Side-chain preferences of a nanobody against a phage virion protein

The starting design is a 112-residue nanobody that sits with all three CDR loops against a largely helical surface of its target, a virion protein from an unclassified member of the Caudoviricetes. The target sequence may represent a single domain. Nothing here is measured in the laboratory: the structures are modelled, and every effect is called from how the computed interface is rated.

Target sequence: MSTRLFTVPVVMGDLNRVAERIVRQIVVNSVATLREVTPRDTSWARANWVPNIGAPRTDPLGNYPGRGGHAGPQLQEQDTLATRVLLQYRLNMGAVYISNNVPYIGRLNEGSSGQAPAGFVQSAIARVIQDTIRQFGGRDISRG

Starting nanobody sequence: EVQLVESGGGLVQAGGSLRLSCVASGITIKKNLLAWYRQPPGNERDWVATIYSESTYYADSVKGRFTVSRDNAKNTLYLQMNSLEPEDTATYYCWDFIEEIWGQGTLVTVSS

Folding the sequences together gives this model.
Amino acid sequence: MSTRLFTVPVVMGDLNRVAERIVRQIVVNSVATLREVTPRDTSWARANWVPNIGAPRTDPLGNYPGRGGHAGPQLQEQDTLATRVLLQYRLNMGAVYISNNVPYIGRLNEGSSGQAPAGFVQSAIARVIQDTIRQFGGRDISRG
Amino acid sequence: EVQLVESGGGLVQAGGSLRLSCVASGITIKKNLLAWYRQPPGNERDWVATIYSESTYYADSVKGRFTVSRDNAKNTLYLQMNSLEPEDTATYYCWDFIEEIWGQGTLVTVSS
């Protein structure tokens, strides 16, 4: 008999890699979508969608730059932190949390800005889930 | 089918410039973590540059000479290479860290 038998550890390894790629894509799509739809006044709120492995962050990046100010350094810091998560993440490290710790983020999500309707966070996540499922749902995800 | 296809390589004299392209199909590269690597003849694949979201990162050997960018409308990653040196001679590859896929490569030869 020349048939090669796969063991459970080999099958588990392949599923773990697929799951890890899906999680990374959800993180990328979520940060990008939330950053795009978050009101852009000073960009501080949209620069604060930060992924973290194992626990949500508890502090905002930087300080409120003031009306008419600019949160450019925080956008770069957000990108650097997200890059670290994307490079380091493995399935056995627990959940990836995306958090926003600016003090007024809740009021923005209640519709306090004309730039985004109430519930824009929930709408963004629903869109991300749908798009990610579509992205992976019709593909051959095995690597043979 | 998910593919990355590099192009734009060729022969160029030292001090010259080239622009490489990496066209993605079957995936959207918008905001993804993408990189350029290069493999000099007879050597290992070396990291060159990375782009994520609106941020870029470069190997020390190419800083100030190379620029990575992307055009989301064309689903294309670019590498602008200026002030080329003979040691930049290599096959250049694009890589998607999320999908874990390589392109086929495009050869750059820099003559002295």

Residues are numbered sequentially along each chain, without an antibody numbering scheme. The binder's CDR1 reaches target Q25, A32 and the T83, L86 and L87 patch. CDR2 gathers around target D79 and R35, while CDR3 extends from target L87 past R24 to R139. Each variant is built on the current lead, initially this design, and compared with it.

The first variant carries S55R. Binder S55, in CDR2, packs against target D79 and hydrogen-bonds to it through both backbone and side chain. The predicted association is strongly disfavored relative to the current lead, and the mutation is dropped. No reliable binding arrangement emerges. Arginine could in principle pair with aspartate, but it is probably too long for a place where serine sits so close.

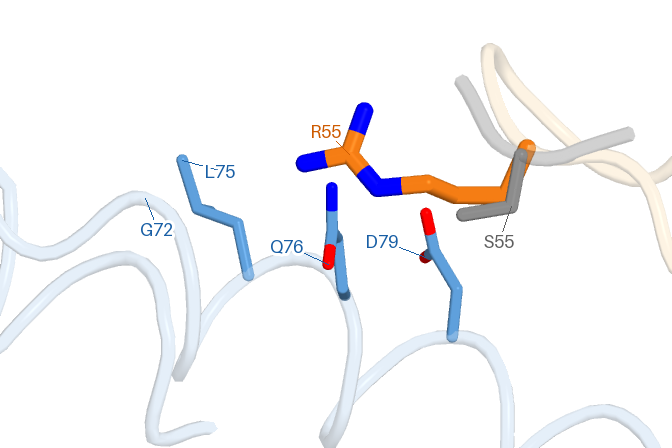
S55R near target Q76 and D79, with the old side chain in gray, the new one in orange and target residues in blue. Only one of the repeated predictions is pictured each time, with dashes for its possible hydrogen bonds; the text goes by what most predictions agree on, which may be fewer bonds.

N32Q and I98V are introduced together. Binder N32, in CDR1, hydrogen-bonds to target Q25, and binder I98, in CDR3, packs against target R24, Q25 and V28. The pair is likely detrimental to binding and is not kept. Q32 retains the hydrogen bond and binder E100 gains a salt bridge to target R17, but V98 no longer reaches target V28. Lost nonpolar packing is a plausible cause, although this variant cannot separate the two mutations.

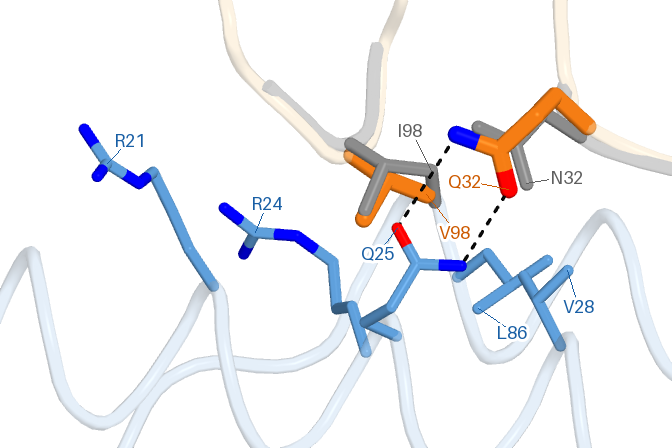
I98V and N32Q beside target R24, Q25 and V28.

I27Q alters a CDR1 residue that only grazes target R139. It appears detrimental to predicted binding, so isoleucine stays. Q27 makes no consistent contact with the target. So small a change in contacts hardly explains the result; the isoleucine may help to shape its own loop.

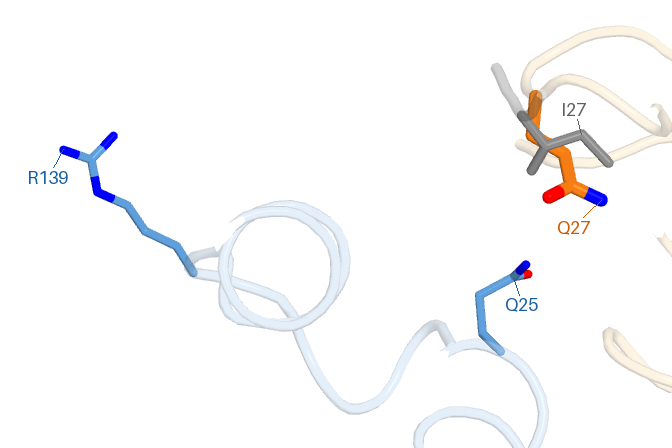
I27Q with target Q25 and R139.

Y52R replaces a CDR2 tyrosine that rests on target D79, A82 and L86. For this binder, the modelled association is far less favorable than for the current lead, which stands. The nanobody cannot be placed with confidence. A flexible, charged chain is presumably a poor substitute for a ring lying over alanine and leucine, even with an aspartate nearby.

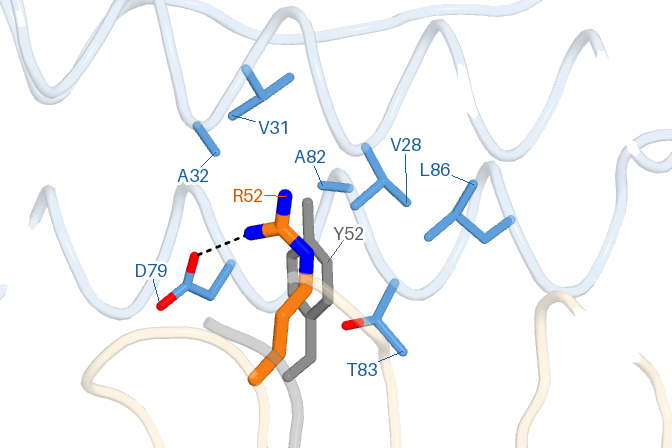
Y52R among target V28, D79, A82 and L86.

F97H changes a CDR3 phenylalanine that packs against target L87. The mutation is likely beneficial for binding, and this variant becomes the current lead. H97 keeps that packing and adds a hydrogen bond to the backbone of target L86. Histidine seems to suit the site because it offers a flat ring together with nitrogens that can engage a main-chain group.

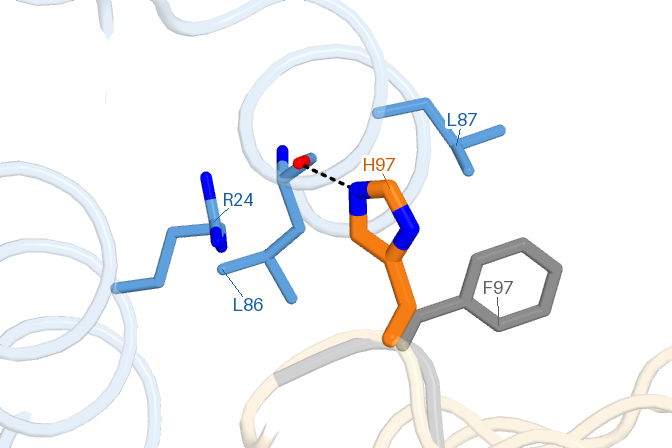
F97H beside target R24, L86 and L87.

S55V returns to the binder serine that packs against and hydrogen-bonds to target D79. It appears severely detrimental to predicted binding and is discarded. The model finds no convincing placement for the nanobody. Valine is much smaller than arginine but is branched and has no hydroxyl, which suggests that this position needs serine's particular combination of compactness and polarity.

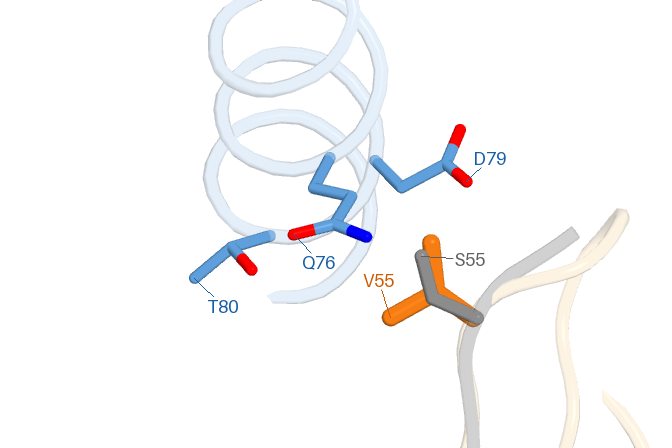
S55V overlaid on the current lead's pose, near target Q76, D79 and T80.

The next variant combines S53G and I98L. In the current lead, binder S53 hydrogen-bonds to target D79, and binder I98 packs against target R24, Q25, V28 and L86. The computed association is heavily disfavored, and neither mutation is retained. The arrangement of the complex becomes uncertain. Glycine removes a hydroxyl and may loosen CDR2, while leucine moves the side-chain branch point; either or both could be responsible.

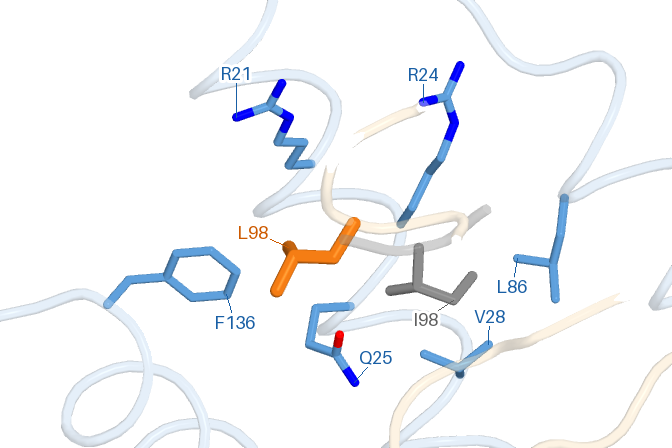
I98L, one of the two mutations, among target R24, Q25, V28 and L86.

L33I is paired with Y57P. Binder L33, in CDR1, lies against target T83, L86 and L87, while binder Y57, in CDR2, touches and hydrogen-bonds to target T80. Together they are likely very harmful to binding, and the current lead is unchanged. No well-defined complex is obtained. Proline cannot reproduce tyrosine's hydrogen bond and may distort the backbone, and isoleucine may fit the nonpolar patch less well, but their shares are unknown.

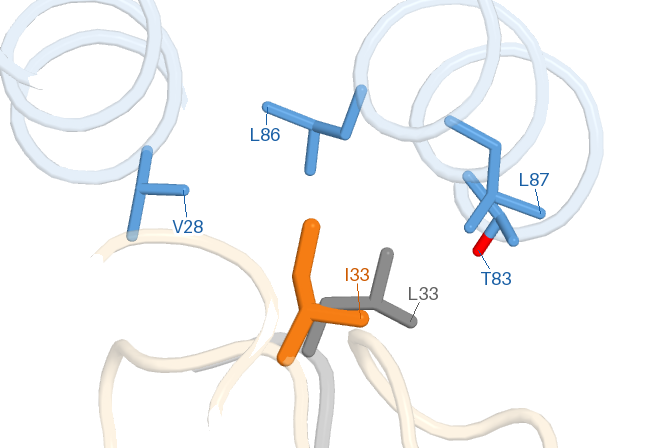
L33I overlaid on the current lead's pose, facing target T83, L86 and L87.

Y52F and S55H both fall in CDR2, where the tyrosine covers target D79, A82 and L86 and the serine bonds to target D79. The combination appears strongly detrimental in the prediction and is set aside. Its position on the target is unresolved. A bulky histidine would fit the earlier pattern at binder position 55, so the result does not establish whether the Y52 hydroxyl matters.

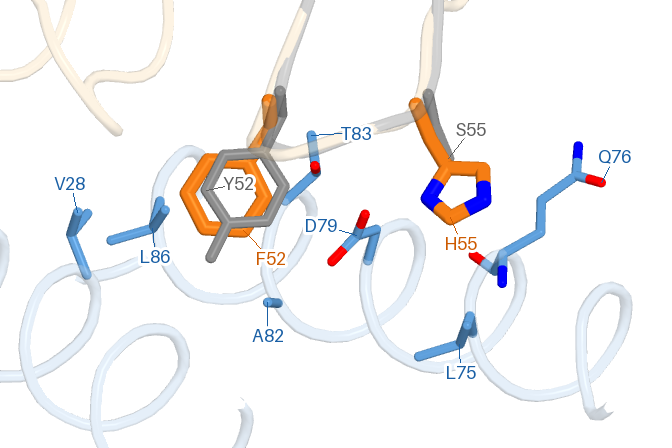
Y52F and S55H around target D79, A82 and L86.

N32T alters a binder asparagine that, in the current lead, only brushes target Q25 and V28. The predicted association is on par with that of the current lead, which is kept. T32 lightly touches target V28. Binder K31 gains a backbone hydrogen bond to target Q25 and binder Y52 reaches target V28, but binder K31, I98 and E99 lose contacts with target A32, L86 and R143, respectively. These shifts may roughly cancel.

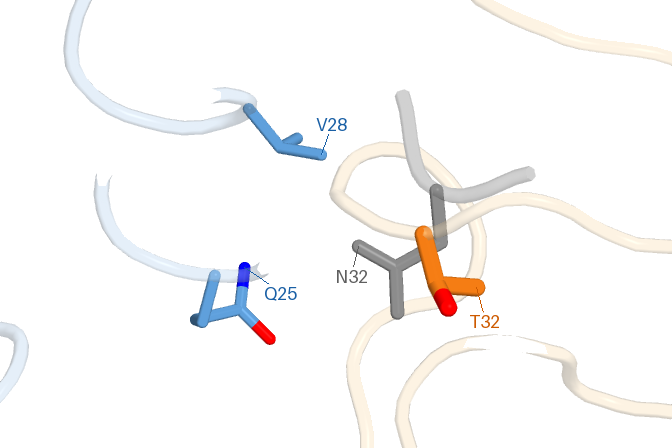
N32T beside target Q25 and V28.

I98A shortens the CDR3 residue that spans target R24, Q25, V28 and L86. It is likely highly detrimental to binding and is not adopted. The model no longer settles on a trustworthy complex. Here the mutation stands alone, and it suggests that isoleucine's nonpolar bulk bridges two helical segments of the target in a way that a methyl group cannot.

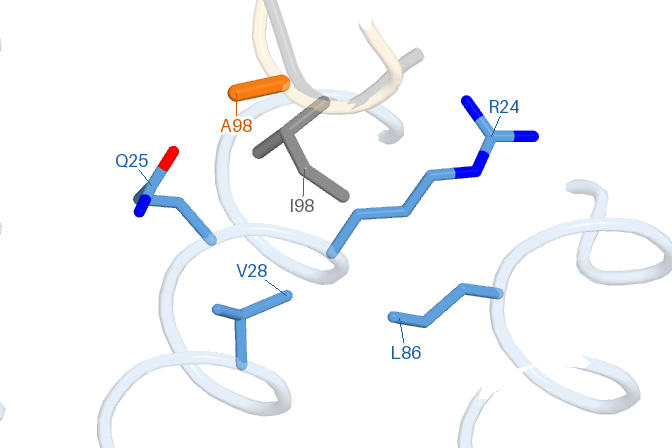
I98A among target R24, Q25, V28 and L86.

Y52R is now tested in the H97 background, where the binder tyrosine still lies on target D79, A82 and L86. It appears very damaging to predicted binding, and tyrosine is retained. Again the placement is unreliable. The agreement between backgrounds supports the inference that arginine cannot replace the ring's packing.

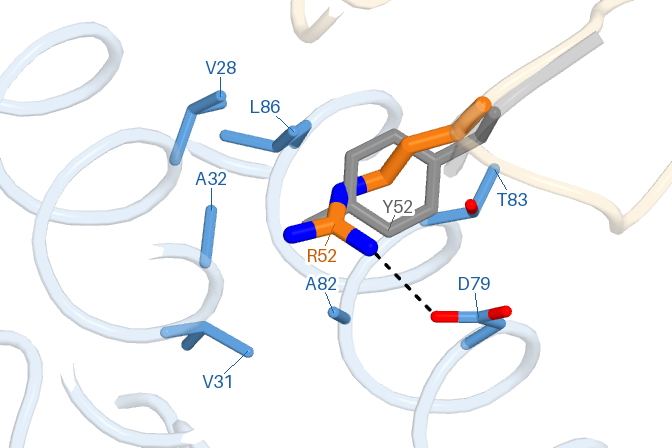
Y52R with target D79, A82, T83 and L86.

N32R puts a long, positive side chain where the binder asparagine skims target Q25 and V28. The modelled association is strongly disfavored relative to the current lead, and the mutation is rejected. No credible binding mode is found. Since threonine is tolerated, the likely difficulty is arginine's size or its charge, on a target helix that already bears R21 and R24.

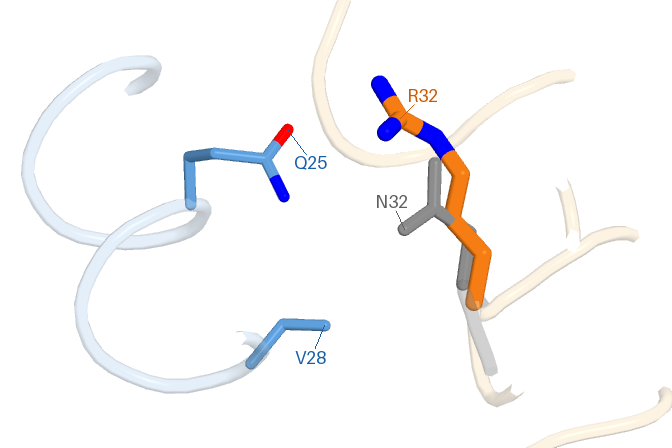
N32R overlaid on the current lead's pose, near target Q25 and V28.

N32Q, this time alone, lengthens the same asparagine, with its faint contacts to target Q25 and V28, by one methylene. It is likely beneficial for binding and is carried forward in a new lead. Q32 hydrogen-bonds to target Q25, binder K31 gains packing on target N29, and the backbone of binder I98 bonds to target R24. A neutral amide with a little more reach seems to fit. This casts suspicion on I98V in the earlier pairing, although that background also lacked H97.

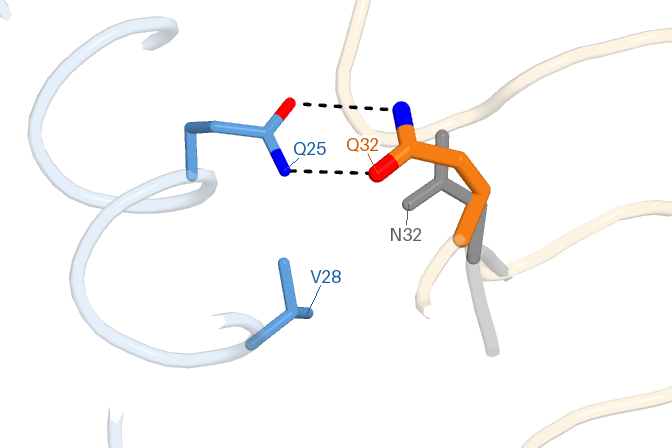
N32Q beside target Q25 and V28.

K31Y and E99L are made together. Binder K31, in CDR1, packs against target N29 and A32. Binder E99, in CDR3, forms salt bridges with target R139 and R143 and a backbone hydrogen bond to the latter. The pair appears beneficial to predicted binding, and the variant becomes the current lead. Y31 packs against target A32 and E36 and hydrogen-bonds to E36, while L99 packs against target F136 and bonds through its backbone to target R21. Binder K30 and E100 gain salt bridges to target E36 and R21, respectively, and binder Y52 reaches target V28. The new contacts may outweigh the lost salt bridges, which often contribute little when exposed to water, but neither mutation can be credited alone.

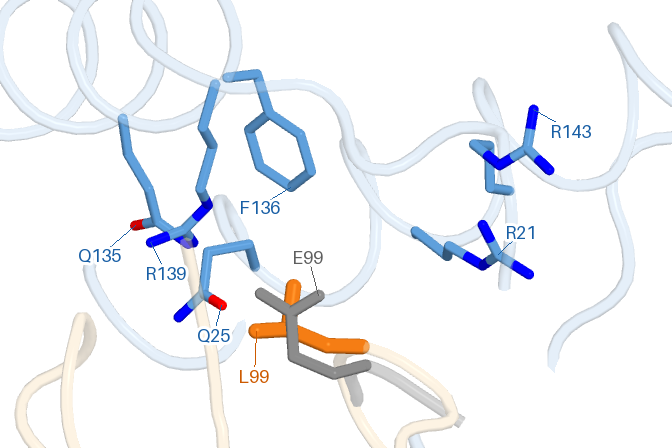
E99L, one of the two mutations, near target R21, F136, R139 and R143.

H97F and L99E restore two original CDR3 residues. Binder H97 now packs against target L87 and hydrogen-bonds to the backbone of target L86, and its own backbone bonds to target R24. Binder L99 contacts target R21 and F136. The computed association is disfavored relative to the current lead, so histidine and leucine remain. F97 keeps only the packing on target L87. E99 regains both salt bridges, but binder E100 loses its salt bridge to target R21 and its packing on target R24. The result agrees with the earlier preference for H97, without isolating position 99.

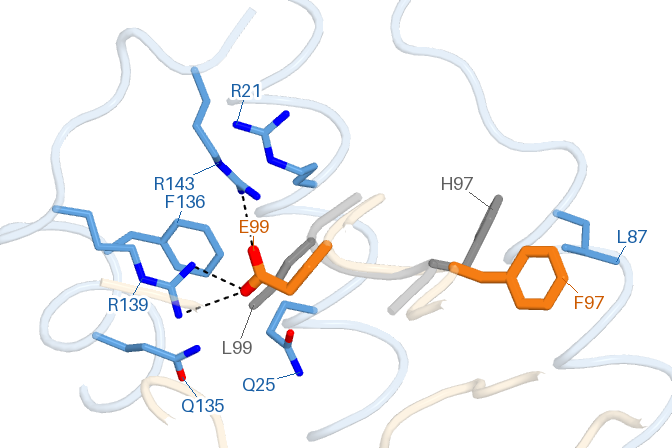
L99E and H97F with target R21, L87, F136, R139 and R143.

K30E and Y31F alter neighboring CDR1 residues. Binder K30 forms a salt bridge with target E36, and binder Y31 hydrogen-bonds to that glutamate while packing against it and target A32. The pair is likely neutral for binding, and the current lead is retained. E30 has no persistent target contact, and F31 touches only target A32. The contacts with target E36 therefore seem dispensable, at least when a ring remains at binder position 31.

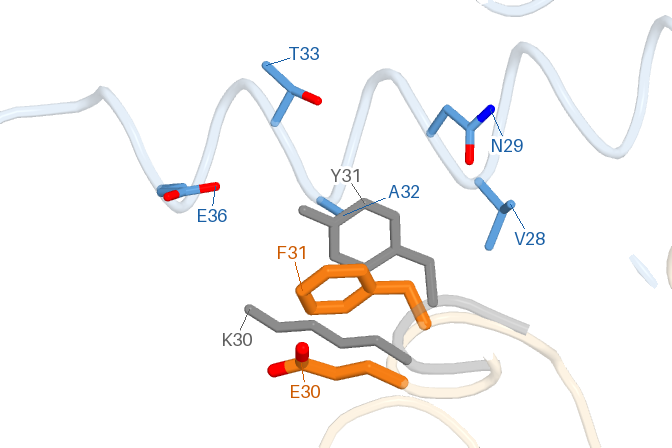
Y31F and K30E near target A32 and E36.

The best design overall carries K31Y, N32Q, F97H and E99L. It is predicted to bind far more favorably than the starting design, with a confidently modelled interface.

Final nanobody sequence: EVQLVESGGGLVQAGGSLRLSCVASGITIKYQLLAWYRQPPGNERDWVATIYSESTYYADSVKGRFTVSRDNAKNTLYLQMNSLEPEDTATYYCWDHILEIWGQGTLVTVSS

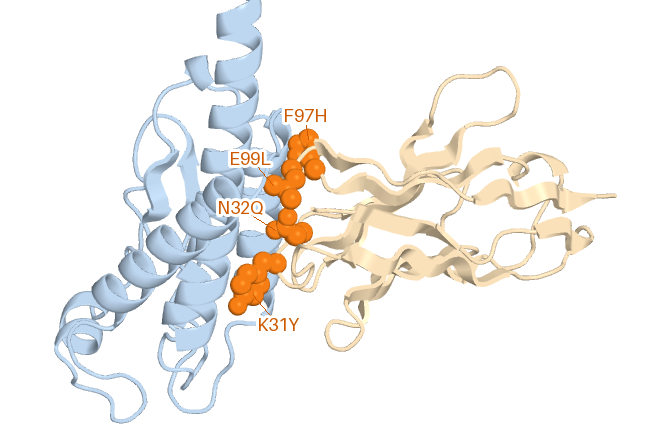
The final complex, with the target in pale blue, the binder in pale orange and the side chains that differ from the start as orange spheres.

Against this target, the predictions favor nonpolar packing on V28, A82, L86 and L87, bordered by closely fitted hydrogen bonds. On the binder, this means isoleucine at 98, the tyrosine ring at 52 and a small, polar serine at 55 against target D79. Histidine is preferred at 97, where it can both pack and bond to the target backbone, and glutamine at 32, where it reaches target Q25. Y31 and L99 are favored as a pair. Binder L33, S53 and Y57 are best retained, though each is tested only alongside another mutation, and I27 is preferred to glutamine despite its minimal contact.

The predictions argue against arginine at binder positions 32, 52 and 55, against branched or bulky residues at 55, and against shrinking residue 98. They give little reason to pursue salt bridges for their own sake, since those to target E36, R139 and R143 can be given up, in the combinations tested, without a predicted cost.